Scientist: The target is a VOC domain-containing protein, and the binder is a nanobody.
Target sequence: MKFICPLIVVDDIEASKKFYTKILGQEITMDFGANVTFAESFAIQSKSSWTGFVDKPASDIRYQGNDAELYFEEEEFDVFVERLKTYEVKYVHPVIEHAWGQRVVRFYDPDMHIIEVGESMMNVCRRFHAEGMTVEEIVTRTMFPKEVVTMFLEEE
Starting nanobody, numbered sequentially along the chain: QVQLVESGGGVVQAGGSLRLSCAASGSISHSIRLAWYRQAPGNVRRLVAAISSRRGKKNYEDSVRGRFTISRDNAENTVSLQMNSLKPEDTAIYYCNVIRLMPHYGRYSESWGQGTQVTVSS

A model of the two together, with the target as the first chain:
């Protein structure tokens, strides 16, 4: 068995296309109208078409579970966070920093699916180094191996 | 985590060649670093060759540069070490090492193989 693609159900395809392209910068890679794939990696499906596929009335298709997420990684985290403020999204929580230095933010898509955007660990290491931390201090703080931290700092 | 099994070790005369292979039980496409290490008798385990996942940058220990080539095959879930112009000082147990990022939370996993013996006779 091979995992291919997660699929989420959306009420308004065009609203969701705008959300995932404009806010999250995802490229539409296939567009079948009622089904749209982004970044060759995940898809949205119209609620109206989904009722036929699962043989359920529209009232049985429910949102707001808070029990799943789509996770995205951002190399320019501060730029993203400032841009996100220009949109009217509903936050799950504000930007937080994990004990290992990664910053994350969670917010809802138009259908109340949870979206998480996390700072890449390469950017975390580079940020700590720019703040004056040594390789050994970064290793201790992030709990990443020295060879990985060194690799991240040596790449452009 | 991912299980790693090395193969291709053996006894070879100086100047000969061997190709080591490391089979992974799971996908290595999310690996951030793939490496071969070696441990000679009475010595610590040392890096031989590594390949980073980001741009495929390869790094080699100075004594093997130009003689050894590391490569990977994501479709076959393998990492390989082509060893040419072998010398008696290349005699060691060779270990495969893989570091993978978790999809989120900035975590990683590290896996080691059990090792394969390479013996170069003069």
Both the structures and the binding calls here are computer predictions, based on how a model rates each interface, and nothing has been measured.

Scientist: Trial 1 is H104R + Y105D, both in CDR3. Is it better, worse or the same as the parent sequence for binding the target?

Colleague: Worse, by prediction. In the parent sequence, H104 rests against the target's Y71, while Y105 packs on the target's W100 and hydrogen-bonds to it through its own backbone. The variant has no reliably modelled pose, so its new contacts are unknown. One likely problem is that D105 puts a negative charge where a ring had faced W100.

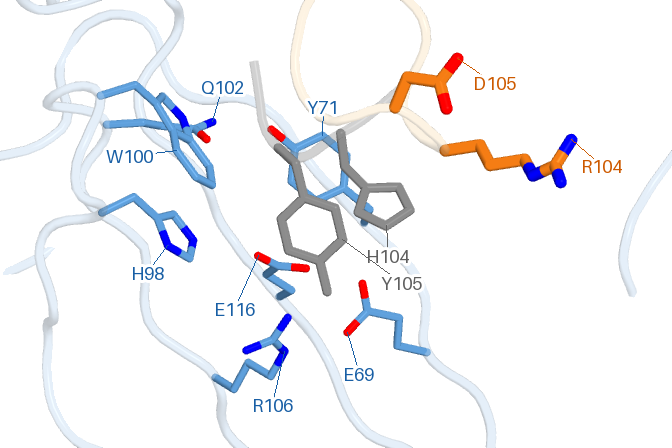
H104R + Y105D laid onto the earlier design's pose, with old side chains gray, new ones orange and target residues, including Y71 and W100, blue. Each close-up shows one of several predicted models, with close polar atoms joined by dashes; the text follows the consensus of the predictions, so the two can differ.

Scientist: Give me a call on trial 2, I32V in CDR1 with K57V + N59L in CDR2: keep, cut or indifferent?

Colleague: Cut; predicted binding worsens. I32 packs on the target's V148, whereas K57 and N59 have no steady contact to lose. The model doesn't place this variant dependably either. Valine is still nonpolar but smaller, so it may fill the space beside V148 less well, though three mutations share the result.

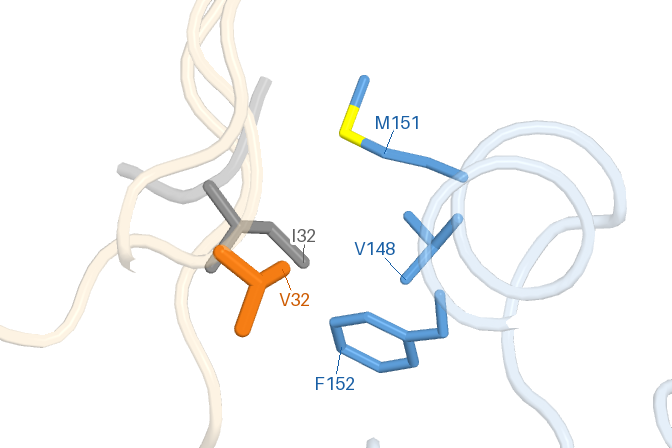
I32V beside the target's V148, M151 and F152.

Scientist: I'm planning to introduce trial 3, R54G in CDR2 with H104G + Y105E in CDR3. What happens to binding?

Colleague: Binding is expected to decrease. Three contacts are at stake: R54 on the target's M122, H104 on Y71 and Y105 on W100. What replaces them can't be read, because the predicted pose is uncertain. Both glycines remove a side chain that was packing, which probably hurts, and E105 again brings an acid to W100.

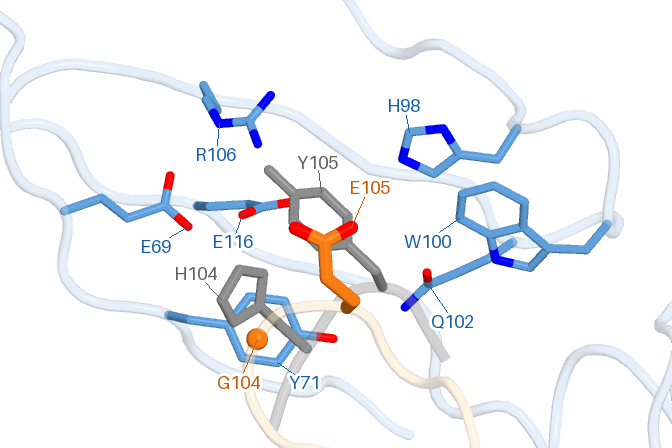
H104G + Y105E laid onto the earlier design's pose, near the target's Y71, W100 and Q102.

Scientist: Is trial 4, I32R in CDR1 with R54K in CDR2, tolerated without loss of affinity?

Colleague: No, predicted affinity is lost. I32 sits on the target's V148 and R54 on its M122, and the variant's own contacts are too uncertain to describe. R54K keeps the positive charge, but I32R sets a charge against a nonpolar valine, a plausible mismatch. The two effects can't be separated.

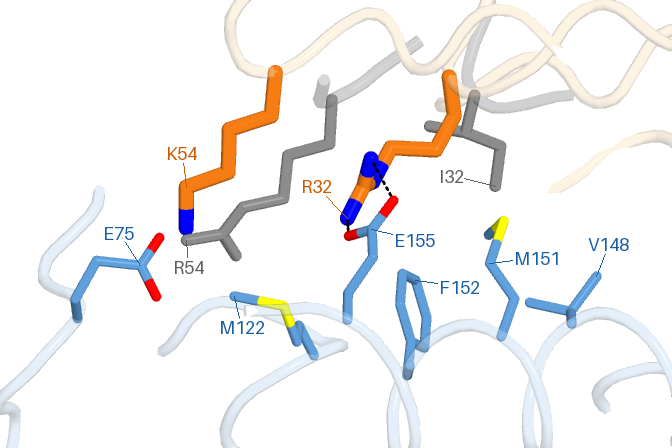
I32R + R54K near the target's M122, V148 and F152.

Scientist: What happens to binding in trial 5, H104S + G106L, both in CDR3?

Colleague: It likely goes down, on the prediction. H104 packs on the target's Y71, and G106 hydrogen-bonds to Q102 through its backbone. No trustworthy pose shows what follows. Leucine adds bulk where glycine has no side chain, so it may crowd that close backbone contact.

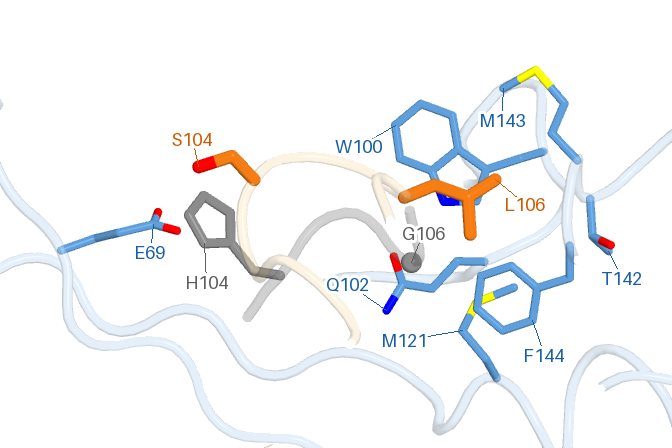
H104S + G106L near the target's Q102, M121 and F144.

Scientist: Trial 6 is K57V in CDR2 with Y105I in CDR3. Better, worse or the same as the parent sequence?

Colleague: Better, and by a wide predicted margin. The pose shifts. V57 now packs on the target's E155, where K57 touched nothing steadily. I105 only grazes W100, giving up the tyrosine's packing and backbone hydrogen bond. Elsewhere, I32 reaches F152, L101 reaches M121, and the binder's E110 is no longer close to the target's like-charged E147. The added nonpolar packing may outweigh what is lost at W100, but neither mutation can claim the gain alone. Both carry forward into the parent sequence.

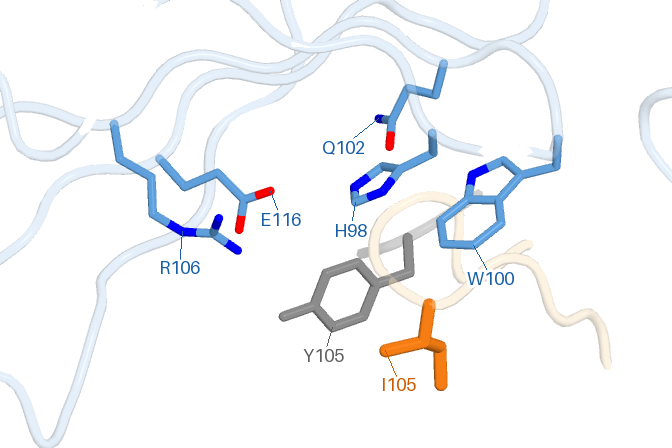
Y105I near the target's H98, W100 and Q102.

Scientist: Give me a call on trial 7, L101I + M102F in CDR3: keep, cut or indifferent?

Colleague: Keep; predicted binding improves. L101 packs on the target's M121, F144, V148 and F152, and I101 holds all of these but V148. Position 102 has no steady contact before or after. R54 also loses its packing on E75, while R55 moves away from the like-charged R126. These contacts don't clearly explain the improvement. Both mutations join the parent sequence.

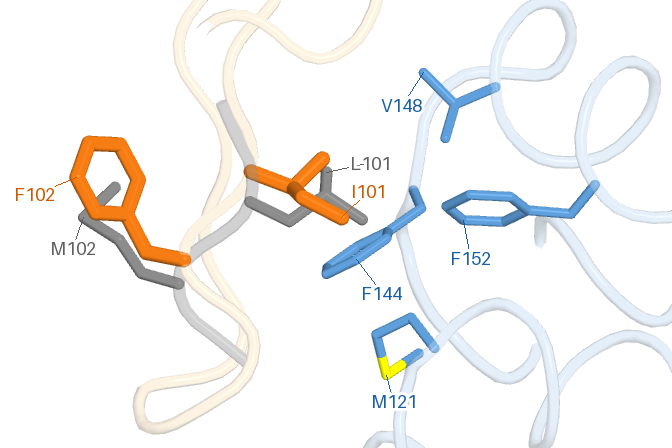
L101I + M102F near the target's M121, F144, V148 and F152.

Scientist: I'm planning to introduce trial 8, R54V in CDR2 with P103Y in CDR3. What happens to binding?

Colleague: Binding is predicted to decrease sharply. R54 forms a salt bridge with the target's E75 and packs on M122. P103 packs on E73 and M121, with a backbone hydrogen bond to W100. The variant's pose is too unsure to compare. Uncharged valine can't form that salt bridge, which may be part of the cost.

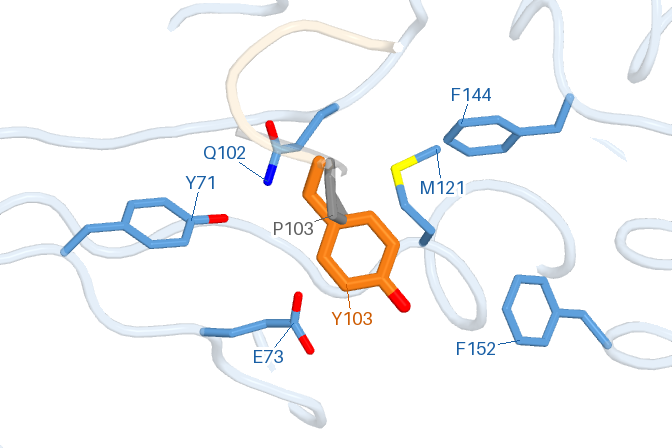
P103Y near the target's Y71, E73, M121 and F144.

Scientist: Is trial 9, H104Y + G106D + Y108G in CDR3, tolerated without loss of affinity?

Colleague: No, a large loss of affinity is predicted. H104 packs on the target's Y71, G106 lightly meets W100 and F144, and Y108 packs on P145. Their replacements have no dependable placement. G108 has no side chain to cover P145, a likely weakness, though the other two changes may matter as much.

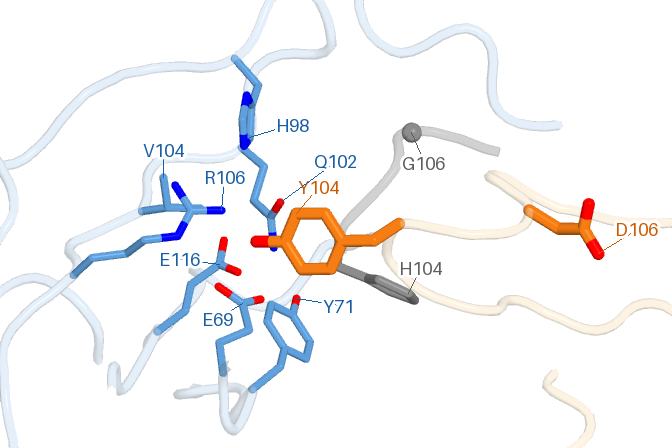
H104Y + G106D laid onto the earlier design's pose, near the target's Y71, H98 and Q102.

Scientist: What happens to binding in trial 10, R54S in CDR2 with P103G + G106V in CDR3?

Colleague: It likely goes down a long way, according to the model. The parent sequence has R54 bridging to the target's E75, P103 against E73 and M121, and G106 brushing W100 and F144. The new arrangement is unresolved. Serine has no charge to offer E75, so losing the salt bridge is one probable cost among three mutations.

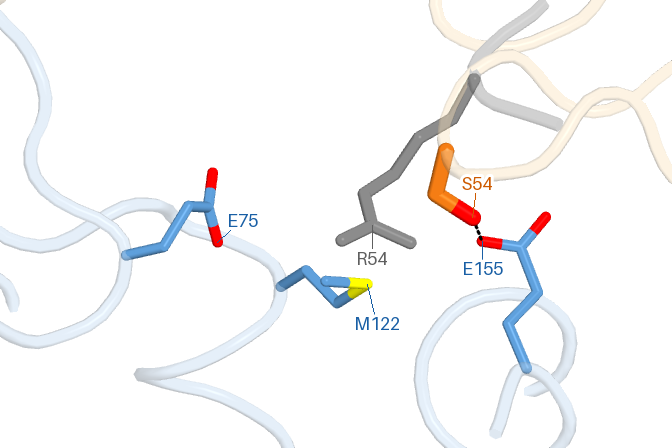
R54S near the target's E75, M122 and E155.

Scientist: Trial 11 is I32V in CDR1 with I101P in CDR3. Better, worse or the same?

Colleague: Much worse, by prediction. I32 now packs on the target's M151 and F152, and I101 on M121, F144 and F152. The model gives no firm view of the variant. Both replacements are smaller than isoleucine, so they may leave this nonpolar surface less well covered.

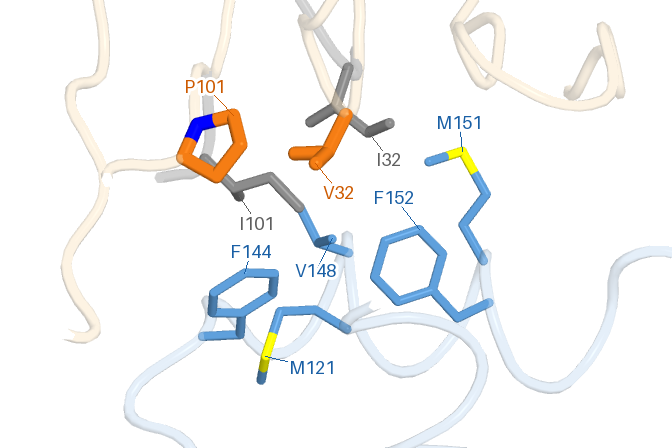
I32V + I101P near the target's M121, F144, V148, M151 and F152.

Scientist: Give me a call on trial 12, R33F in CDR1 with I105T + Y108W in CDR3: keep, cut or indifferent?

Colleague: Cut; predicted binding worsens greatly. W108 actually gains contacts, packing on the target's M143, F144 and P145 and hydrogen-bonding to the backbone of M143. F33 swaps R33's contact with E147 for one with V148 and keeps M151, while T105 still only skims W100. But the pose shifts and I99 comes off V148. That lost nonpolar packing may contribute, though the contacts don't fully explain so large a drop.

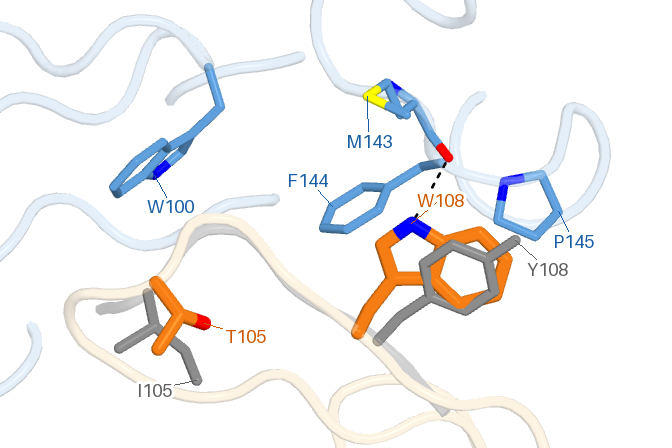
I105T + Y108W near the target's W100, M143, F144 and P145.

Scientist: I'm planning to introduce trial 13, S31I + R33V in CDR1 with G56D in CDR2. What happens to binding?

Colleague: Binding is predicted to increase. R33 packs on the target's E147 and M151; V33 keeps both and adds V148. Position 31 still has no steady contact, and D56 just meets E156. Framework residue Y37 gains a hydrogen bond to E147, although S52 loses one to E155. A small nonpolar side chain at 33 plausibly suits V148 and M151, but the three mutations aren't separated. All three enter the parent sequence.

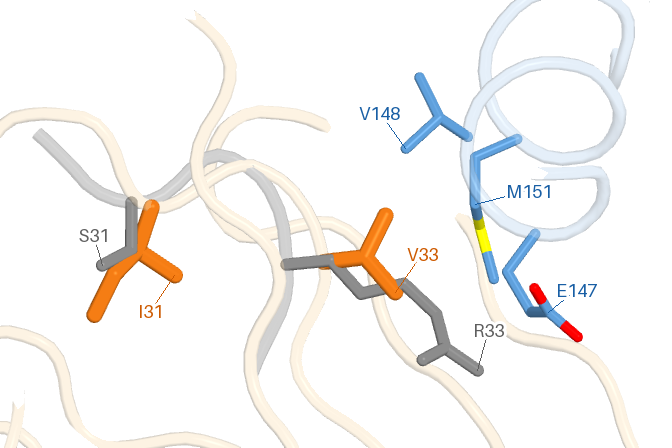
S31I + R33V near the target's E147, V148 and M151.

Scientist: Is trial 14, V33Y in CDR1 with A50M in CDR2, tolerated without loss of affinity?

Colleague: No, affinity is predicted to fall heavily. Y33 gains hydrogen bonds to the target's E155 and to the backbone of F152, and M50 packs on E147 and M151. Yet Y37 loses its bond to E147, and R55 loses its side-chain bonds to the backbones of M151 and E154. The added bulk may displace these neighbors.

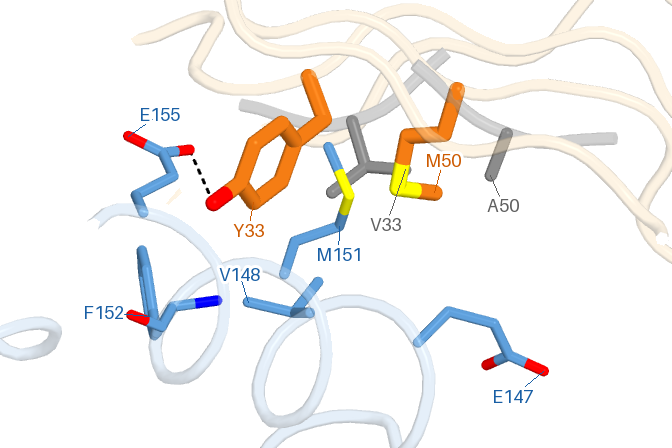
V33Y + A50M near the target's E147, M151, F152 and E155.

Scientist: What happens to binding in trial 15, I32Y in CDR1 with I101V in CDR3?

Colleague: It likely goes down, and the predicted drop is large. Y32 stays on the target's F152 and adds a hydrogen bond to E73, where R54 also gains a salt bridge. But V101 keeps only F144, losing V148 and F152, and R55 again loses its bonds to the M151 and E154 backbones. Valine's smaller size may account for the lost packing at 101.

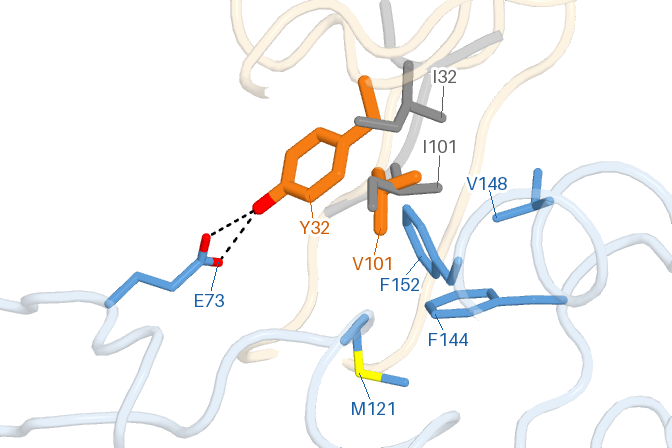
I32Y + I101V near the target's E73, F144, V148 and F152.

Scientist: Trial 16 is R55F in CDR2 with H104F + I105M in CDR3. Better, worse or the same as the parent sequence?

Colleague: Much worse, the model predicts. R55 has a salt bridge with the target's E156, side-chain hydrogen bonds to the backbones of M151 and E154, and packing on M122. H104 packs on Y71, and I105 barely meets W100. The variant's pose can't be trusted in detail, but uncharged phenylalanine can't replace the salt bridge, a likely share of the loss.

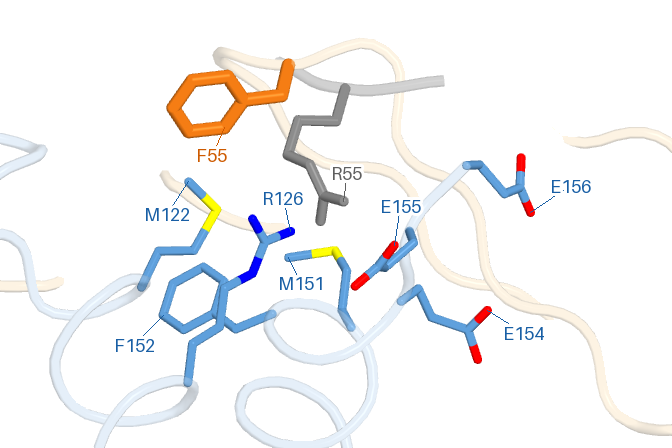
R55F near the target's M122, R126, E154 and E156.

Scientist: Give me a call on trial 17, I51W + S52I in CDR2 with Y108V in CDR3: keep, cut or indifferent?

Colleague: Cut; binding is predicted to worsen greatly. I52 gains packing on the target's M122, M151 and F152, but W51 loses I51's light contact with M151. V108 moves from P145 to F144. The pose shifts, taking I32 off F152, V33 off V148 and Y37 away from E147. Valine is smaller than tyrosine and lacks its ring, so it may anchor CDR3 less well.

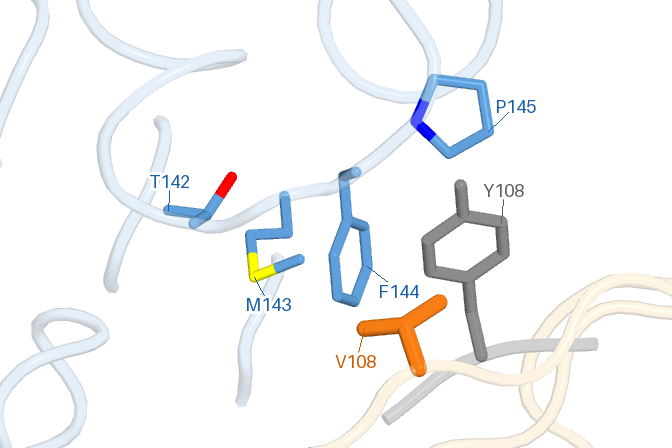
Y108V near the target's M143, F144 and P145.

Scientist: So which design is the overall best?

Colleague: The one from trial 13, predicted to bind far better than the start. It carries S31I + R33V + G56D + K57V + L101I + M102F + Y105I, and its modelled interface is confident.
Final nanobody: QVQLVESGGGVVQAGGSLRLSCAASGSISHIIVLAWYRQAPGNVRRLVAAISSRRDVKNYEDSVRGRFTISRDNAENTVSLQMNSLKPEDTAIYYCNVIRIFPHIGRYSESWGQGTQVTVSS

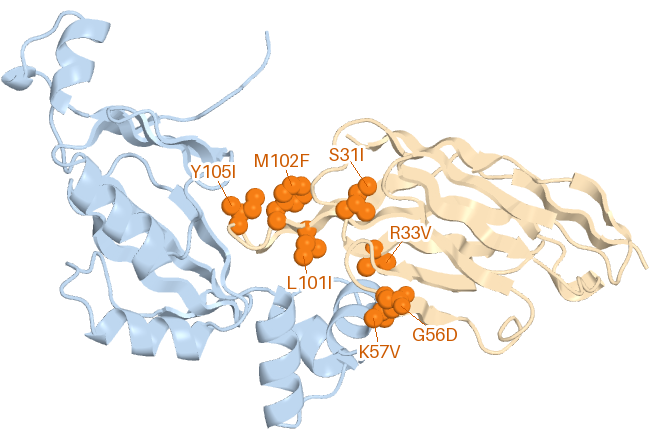
The whole final complex, target pale blue and binder pale orange, with side chains that differ from the start as orange spheres.

Scientist: What does this target want from a binder?

Colleague: The predictions favor nonpolar side chains against the target's F144, V148, M151 and F152. I32, V33, I99 and I101 do that work. Valine, arginine and tyrosine at 32 all sit in losing combinations, as do valine and proline at 101, and phenylalanine and tyrosine at 33.

The acidic stretch E154 to E156 favors a positive charge, supplied by R55, with V57 packing alongside. R54 is also worth keeping: every trial that replaces it does worse, even with lysine.

In CDR3, the predictions favor keeping P103, H104 on Y71, a bare glycine at 106 and Y108 on P145. At 105, isoleucine appears in the largest gain, while acids appear only in losses.

The things to avoid are charge against the nonpolar patch, side chains at 106, and bulk at 33, even when it brings new contacts. Every trial combines mutations, so these are leanings about positions, not proven single effects.